# Side-chain replacements in a minibinder against NreC

The starting design is an 83-residue helical minibinder that lays its third and fourth helices against the oxygen regulatory protein NreC from Alphaproteobacteria. The target sequence may represent just one domain of that protein. Structures and binding effects here all come from prediction, so they are presumably sensible estimates, but none has been measured.

Target sequence: MSEALLAHYLAHPGRSSELDLLTGREREVVQLIAEGQSSKKVSETLAISLKTVETHRASAMHKLGLSTTAALVRYAVRNKLIEP

Starting design: SGEYAREIRDLLRSGASIEEALERFRQLVRNNGVDLQETVQIARILIIALDAEGMSEDDPEYEDIDMQIAALVERAERAAAAQ

Computed backbone of the complex, before any changes:
């Protein structure tokens, strides 16, 4: 368990969601990706560079312990990050 | 549009197995192409169906289906990135 994840659980004992470790921008990026937007489309939707999208995606995926978009889609369905 | 996602959903509702729906999805990708947005929609449909069957994530069959879904999503991502 990472130091940041442990500190988060200790500071918020009633919460168990890794989603609380994501910044607002990271959450927006992974939600749109899990809805099927490409990184290029996400960059257009959020009006940020493609490089910035990829950085947010990588950081969010690391925090969630996920390595593929398919795994992110499964996570999002199960944790109600996106509508079914 | 969403015609392929609707076809897969209807196939499952008619009683087809997840494996049959996955094979149809592969055929659609091979014969027609399926964009990333619709590919993710179909992946969501299949994941919901897997969860509804209660199949264990440790089951080799679950792992095989999951790997095939992941490969199709990756293929669609690569295609979208090339545009």

The binder's third helix supplies most of the nonpolar contact. Its Leu36 and Val40 rest on the target loop around Gly36, while Val40, Arg44, Ile47 and Ile48 spread over target Val73, Val77 and the C-terminal tail. Binder Asp51, Glu57 and Tyr62 gather around target Arg78, and binder Asp66 pairs with target Arg74. From the fourth helix, binder Val73 and Glu77 meet target Thr69.

## Candidate 1: Q37N and E77N

Binder Gln37, in the third helix, grazes target Glu35 and Gly36, while binder Glu77 lies against target Thr69 and hydrogen-bonds to it. With asparagine at both positions, the design ranks worse than the start.

Asn37 hydrogen-bonds to the target backbone, and Asn77 keeps the bond to Thr69 but no longer nestles against it. Binder Ile47 also loses target Val73. Lost packing may outweigh the new bonds, though the two replacements cannot be judged separately here.

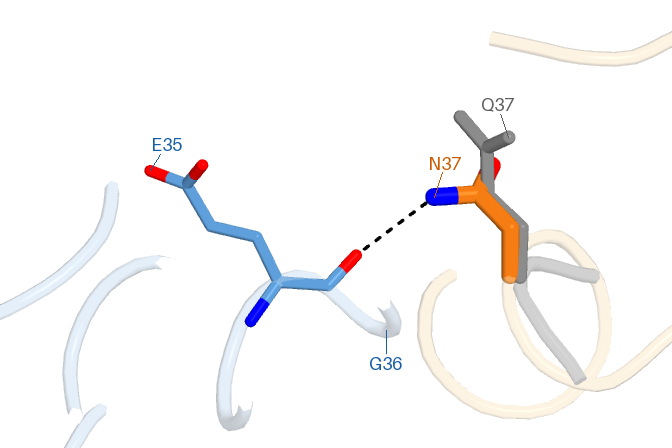
Q37N beside target Glu35 and Gly36, with the old side chain in gray, the new one in orange and target residues in blue. Dashes in these pictures mark polar contacts in a single prediction; a bond that most other predictions lack is treated as absent in the text.

## Candidate 2: D51M

Binder Asp51, in the third helix, forms a salt bridge with target Arg78. Methionine in its place weakens the modelled interaction.

Met51 leans on target Val77 and Arg78, and binder Val40 loses touch with target Val73. Nonpolar contact seems a poor substitute for a carboxylate facing this arginine.

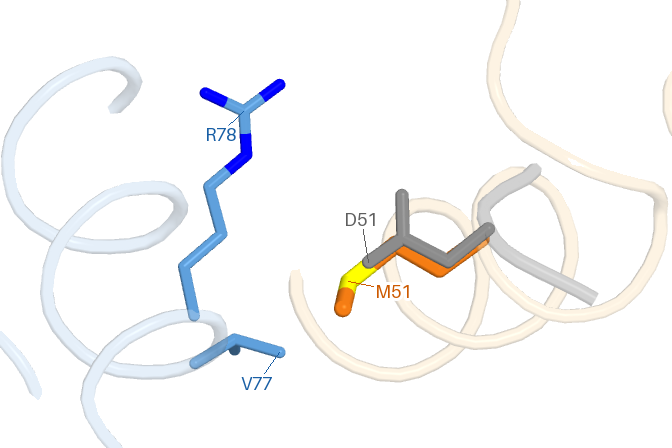
D51M with target Val77 and Arg78.

## Candidate 3: V40H and E57D

Binder Val40 sits against target Gly36 and Val73, and Glu57 reaches from a binder loop to pair with target Arg78. The candidate carrying histidine and aspartate at these positions is a far poorer predicted binder.

No reliable placement on the target emerges, so there are no new contacts to read. A polar ring may fit badly in the valine's space, but that replacement is not tested alone.

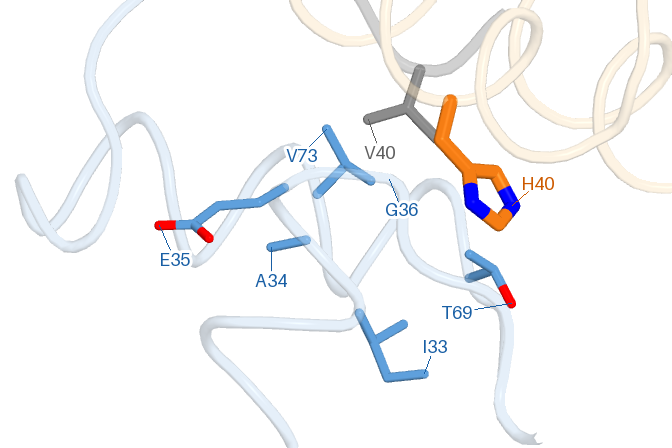
V40H among target Ile33, Ala34, Glu35, Gly36, Thr69 and Val73.

## Candidate 4: V40W and R44Y

Aromatic residues replace binder Val40 and, one turn along, Arg44, which covers target Val73, Val77 and Ile82 and hydrogen-bonds to the backbone of Glu83. This candidate ranks far worse.

Again the binding arrangement is uncertain. Two large rings could hold the helix away from the target, although either might be responsible.

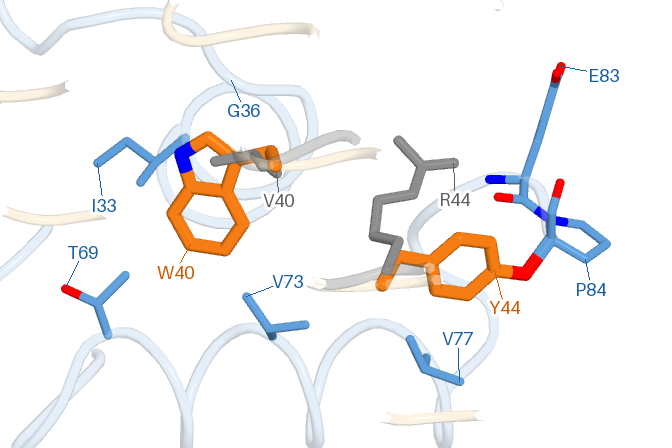
V40W and R44Y with target Ile33, Gly36, Thr69, Val73, Val77, Glu83 and Pro84.

## Candidate 5: L36S and Q37A

Binder Leu36 rests on target Gly36 and Ser38, next to the lightly engaged binder Gln37. Shortening both yields a design expected to be a much weaker binder.

Ser36 has no lasting hold on the target, while Ala37 meets target Ser38. Contacts shift along the helix: binder Val40 gains target Ala34, and target Val77 trades binder Arg44 for Ile47. Losing the leucine may let the helix slide, though Q37A could contribute.

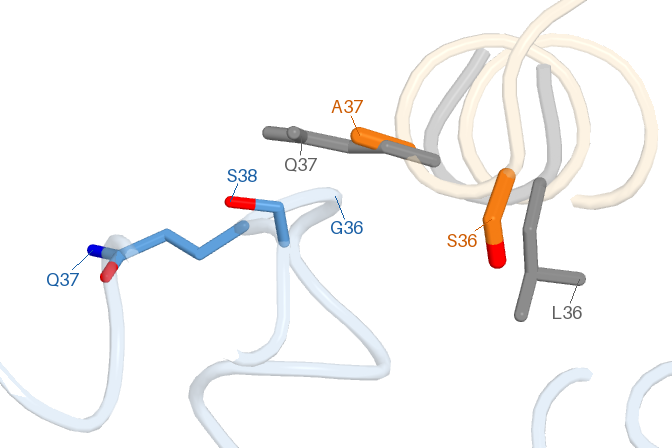
L36S and Q37A near target Gly36, Gln37 and Ser38, with the old binder overlaid on the new pose.

## Candidate 6: E77Q

Glutamine keeps the shape of binder Glu77, the hydrogen-bonding partner of target Thr69, but removes its charge. The modelled interaction gets weaker, and the start remains the best design so far.

Gln77 still touches Thr69, without the hydrogen bond. Binder Glu74 picks up bonds to the backbone of target Thr69 and Ala70, while binder Ile47 loses target Val73. The lost bond or the altered packing could explain the decline.

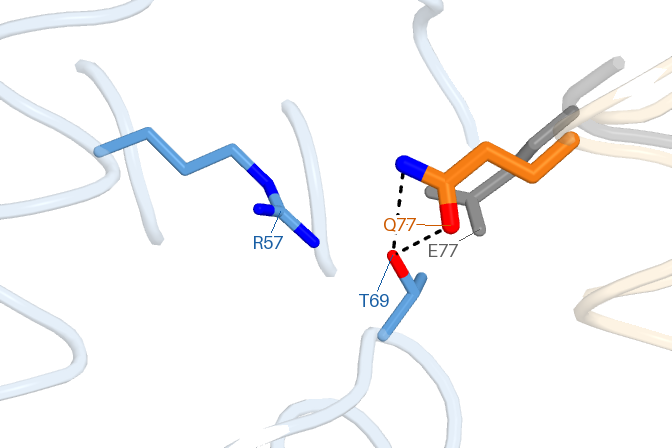
E77Q beside target Arg57 and Thr69.

## Candidate 7: I47F

Binder Ile47, in the third helix, lies against target Val73 and Arg74. With phenylalanine there, the design is a better predicted binder and becomes the best design so far.

The ring keeps these contacts and extends to target Val77, while binder Glu57 settles against target Arg78. Phenylalanine may sit more comfortably on this helical face than the β-branched isoleucine, though the contacts do not establish that size is the cause.

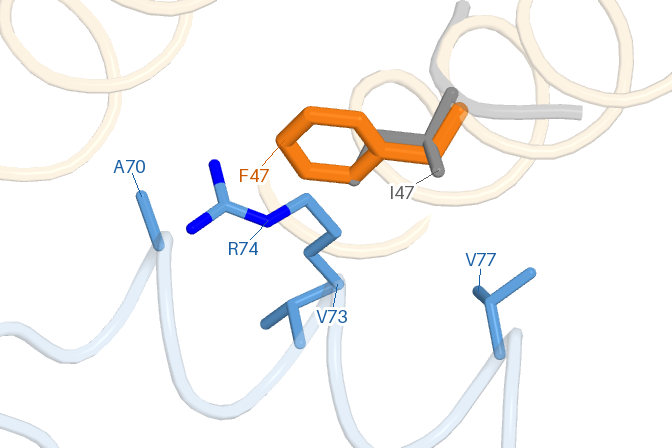
I47F against target Ala70, Val73, Arg74 and Val77.

## Candidate 8: Q41R and R44A

In the Phe47 design, binder Gln41 makes no consistent contact with the target, and binder Arg44 lies across target Val77 and Ile82. Changing them to arginine and alanine strengthens the modelled interaction, and both replacements are carried forward.

Arg41 just brushes target Pro84, while Ala44 and binder Ile48 now sit against that proline. Removing a long, charged side chain may let the target's tail approach the helix, but the gain belongs to the pair.

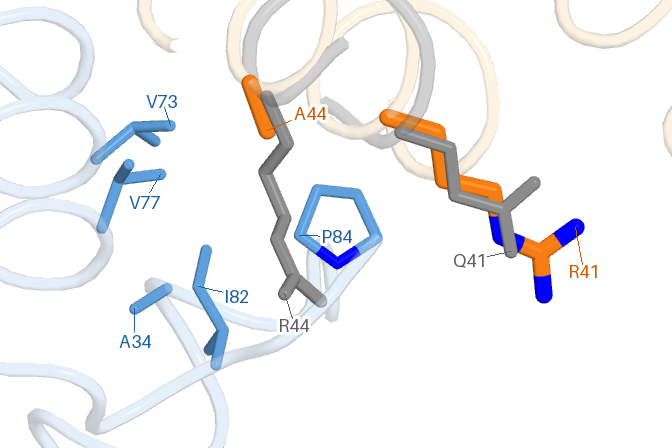
Q41R and R44A with target Ala34, Val73, Val77, Ile82 and Pro84.

## Candidate 9: E57K

Lysine reverses the charge of binder Glu57, the loop residue paired with target Arg78. The candidate ranks about level with the best design so far and is not kept.

Lys57 brings a positive charge close to the arginine, apparently at little cost. A flexible loop side chain may accommodate this, particularly with binder Asp51 still serving Arg78.

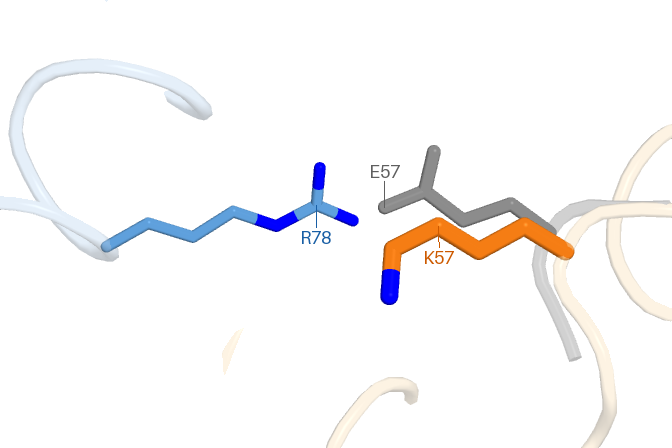
E57K near target Arg78.

## Candidate 10: F47S

Binder Phe47 now covers target Ala70, Val73 and Arg74. Replacing it with serine leaves the modelled interaction essentially unchanged, and phenylalanine stays.

Ser47 touches only Arg74. The contacts do not explain why so much packing can be spared, and the result cautions against attributing the earlier gain simply to a larger ring.

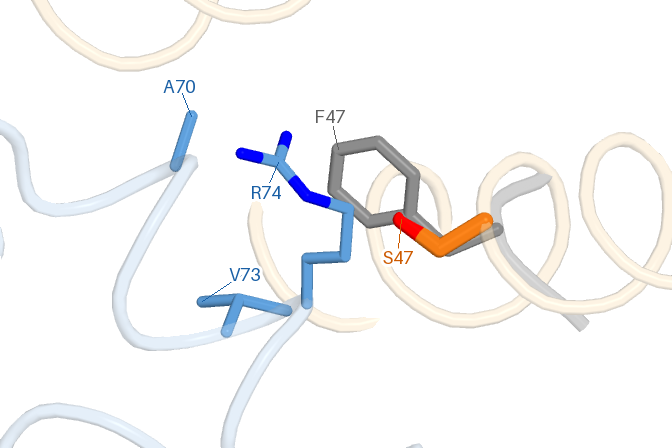
F47S with target Ala70, Val73 and Arg74.

## Candidate 11: A16L and L36F

Binder Ala16 lies in a loop outside the interface, and binder Leu36 now rests on target Ser38. With leucine and phenylalanine respectively, the design is a comparable predicted binder, so neither replacement is retained.

Leu16 remains clear of the target. Phe36 spreads over target Gly36, Gln37, Ser38 and Thr69, while binder Glu77 loses its packing against Thr69. The site appears to accept a ring, with gains and losses perhaps cancelling.

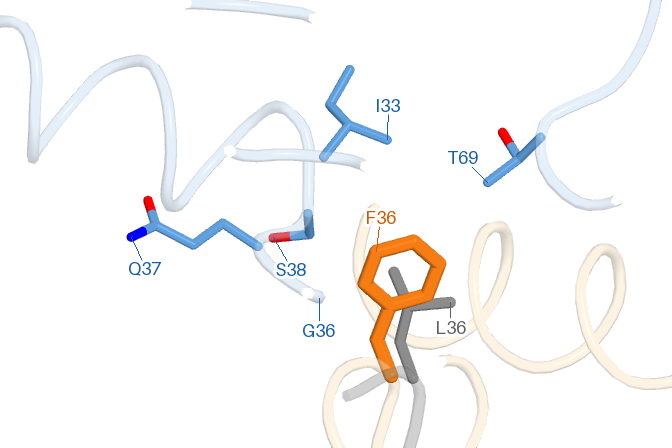
L36F among target Ile33, Gly36, Gln37, Ser38 and Thr69.

## Candidate 12: E77N

In the best design so far, binder Glu77 forms a salt bridge with target Arg57 as well as lying against and hydrogen-bonding to Thr69. Asparagine, now introduced alone, ranks about the same, and glutamate is kept.

Asn77 preserves only the hydrogen bond, and binder Glu74 gains one to the backbone of Thr69. The charge therefore looks dispensable here. The bond that asparagine keeps and glutamine lost may matter more, although those candidates have different backgrounds.

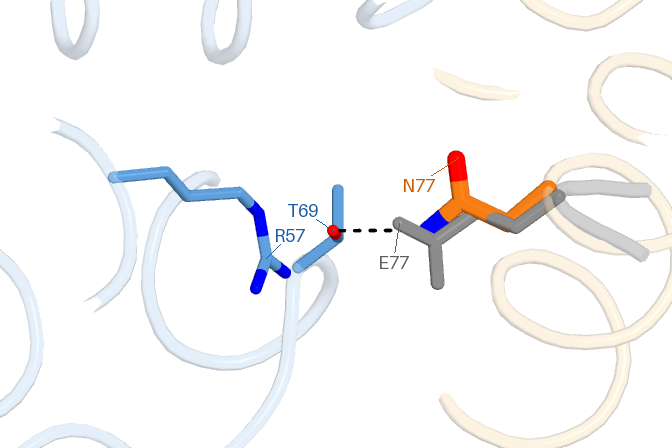
E77N beside target Arg57 and Thr69.

## Candidate 13: E57P

Proline replaces binder Glu57, the loop's salt-bridge partner for target Arg78. Predicted binding hardly changes, and the replacement is set aside.

Pro57 does not engage the target, and far away the backbone of binder Gln83 gains a hydrogen bond to target Lys40. Together with the lysine result, this suggests that the loop's salt bridge contributes little.

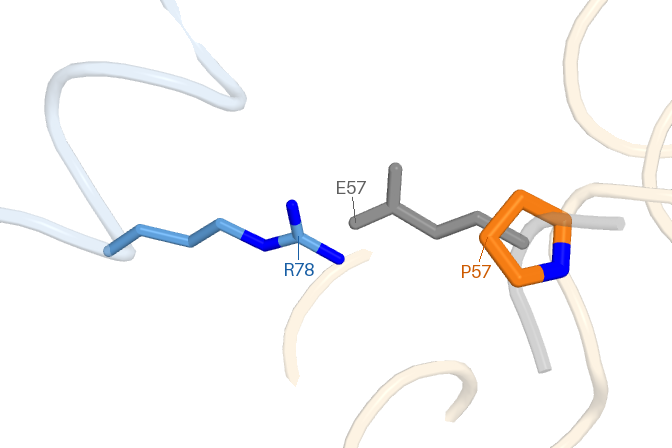
E57P near target Arg78.

## Candidate 14: L36I

Binder Leu36, resting on target Ser38, becomes its isomer isoleucine. The result is expected to be a far weaker binder.

Ile36 fails to hold contact with the target, and the distant salt bridge between binder Asp51 and target Arg78 disappears too. Leucine and phenylalanine both branch farther from the backbone and reach the target loop, whereas isoleucine and serine do not stay on it. That reach may help seat the whole helix.

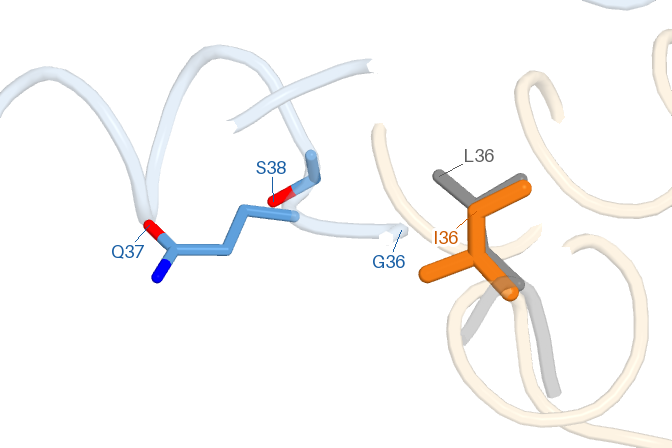
L36I beside target Gly36, Gln37 and Ser38.

## Candidate 15: I48V

Binder Ile48, in the third helix, contacts target Val77 and Pro84. Valine, shorter by one carbon, ranks better and joins the best design so far.

Val48 touches the same residues. A slightly smaller side chain may fit more easily between them, but the contacts themselves offer no explanation.

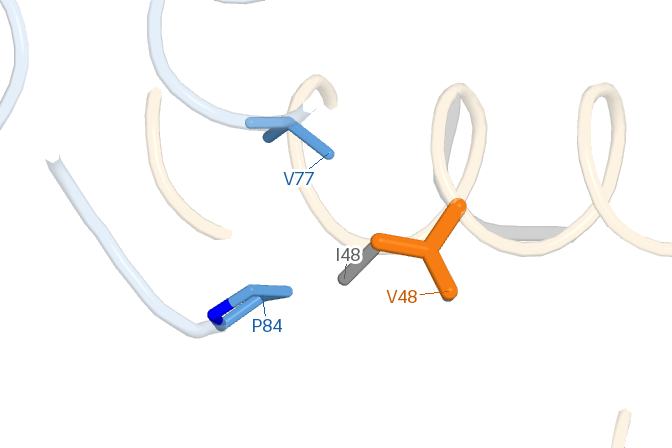
I48V against target Val77 and Pro84.

## Candidate 16: R9E and E57K

Binder Arg9, in the first helix, skims target Pro84, and binder Glu57 pairs with target Arg78. Reversing both charges in the Val48 design makes the modelled interaction much weaker, so neither is adopted.

Glu9 loses touch with the target, Lys57 sits near the like-charged Arg78, and binder Phe47 loses target Ala70. Since E57K alone was tolerated before I48V, suspicion falls on R9E or the combination. Glu9 might be repelled by the target's acidic tail.

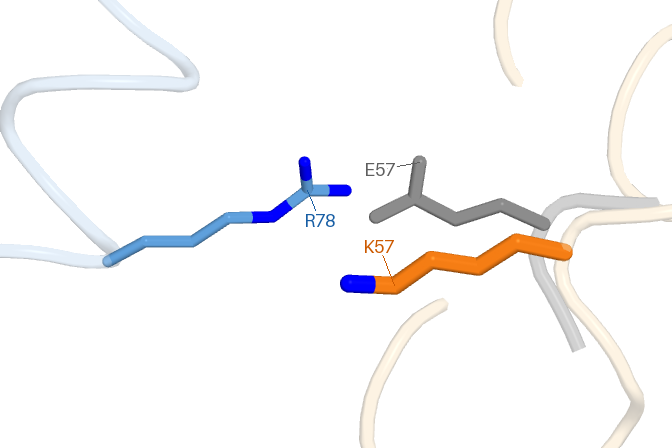
E57K near target Arg78, with the old binder overlaid on the new pose.

## The final design

Candidate 15 is the best overall, carrying Q41R, R44A, I47F and I48V. It ranks far better than the start, and its interface is predicted with confidence.

Final design: SGEYAREIRDLLRSGASIEEALERFRQLVRNNGVDLQETVRIAAILFVALDAEGMSEDDPEYEDIDMQIAALVERAERAAAAQ

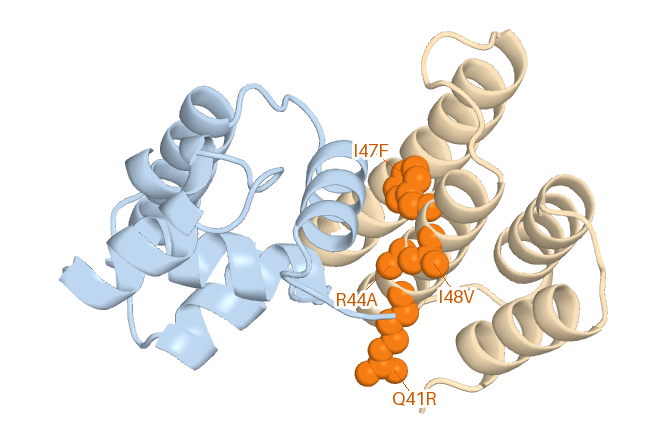
The final complex, with the target in pale blue, the binder in pale orange and side chains that differ from the start as orange spheres.

## What this target wants from a binder

The predictions favor a helix with mostly compact, nonpolar side chains running from the target's Gly36 loop across Val73 and Val77 to Pro84. Binder position 36 does best with a side chain that reaches the loop, such as leucine or phenylalanine. Valine at 40, alanine at 44 (tested together with Arg41) and valine at 48 continue that surface. Phenylalanine is preferred to isoleucine at 47, although serine also serves in the later background.

On the polar side, the predictions favor keeping binder Asp51 opposite target Arg78, and a hydrogen-bond partner for target Thr69 at position 77. Binder Tyr62, Asp66 and Val73 persist in the interface but remain untested, while position 57 is permissive when changed alone.

The replacements to avoid, by these predictions, are isoleucine at 36, methionine at 51 and glutamine at 77. Serine at 36, bulky rings at 40 and 44, and glutamate at 9 also warrant caution, although each appears only alongside another replacement.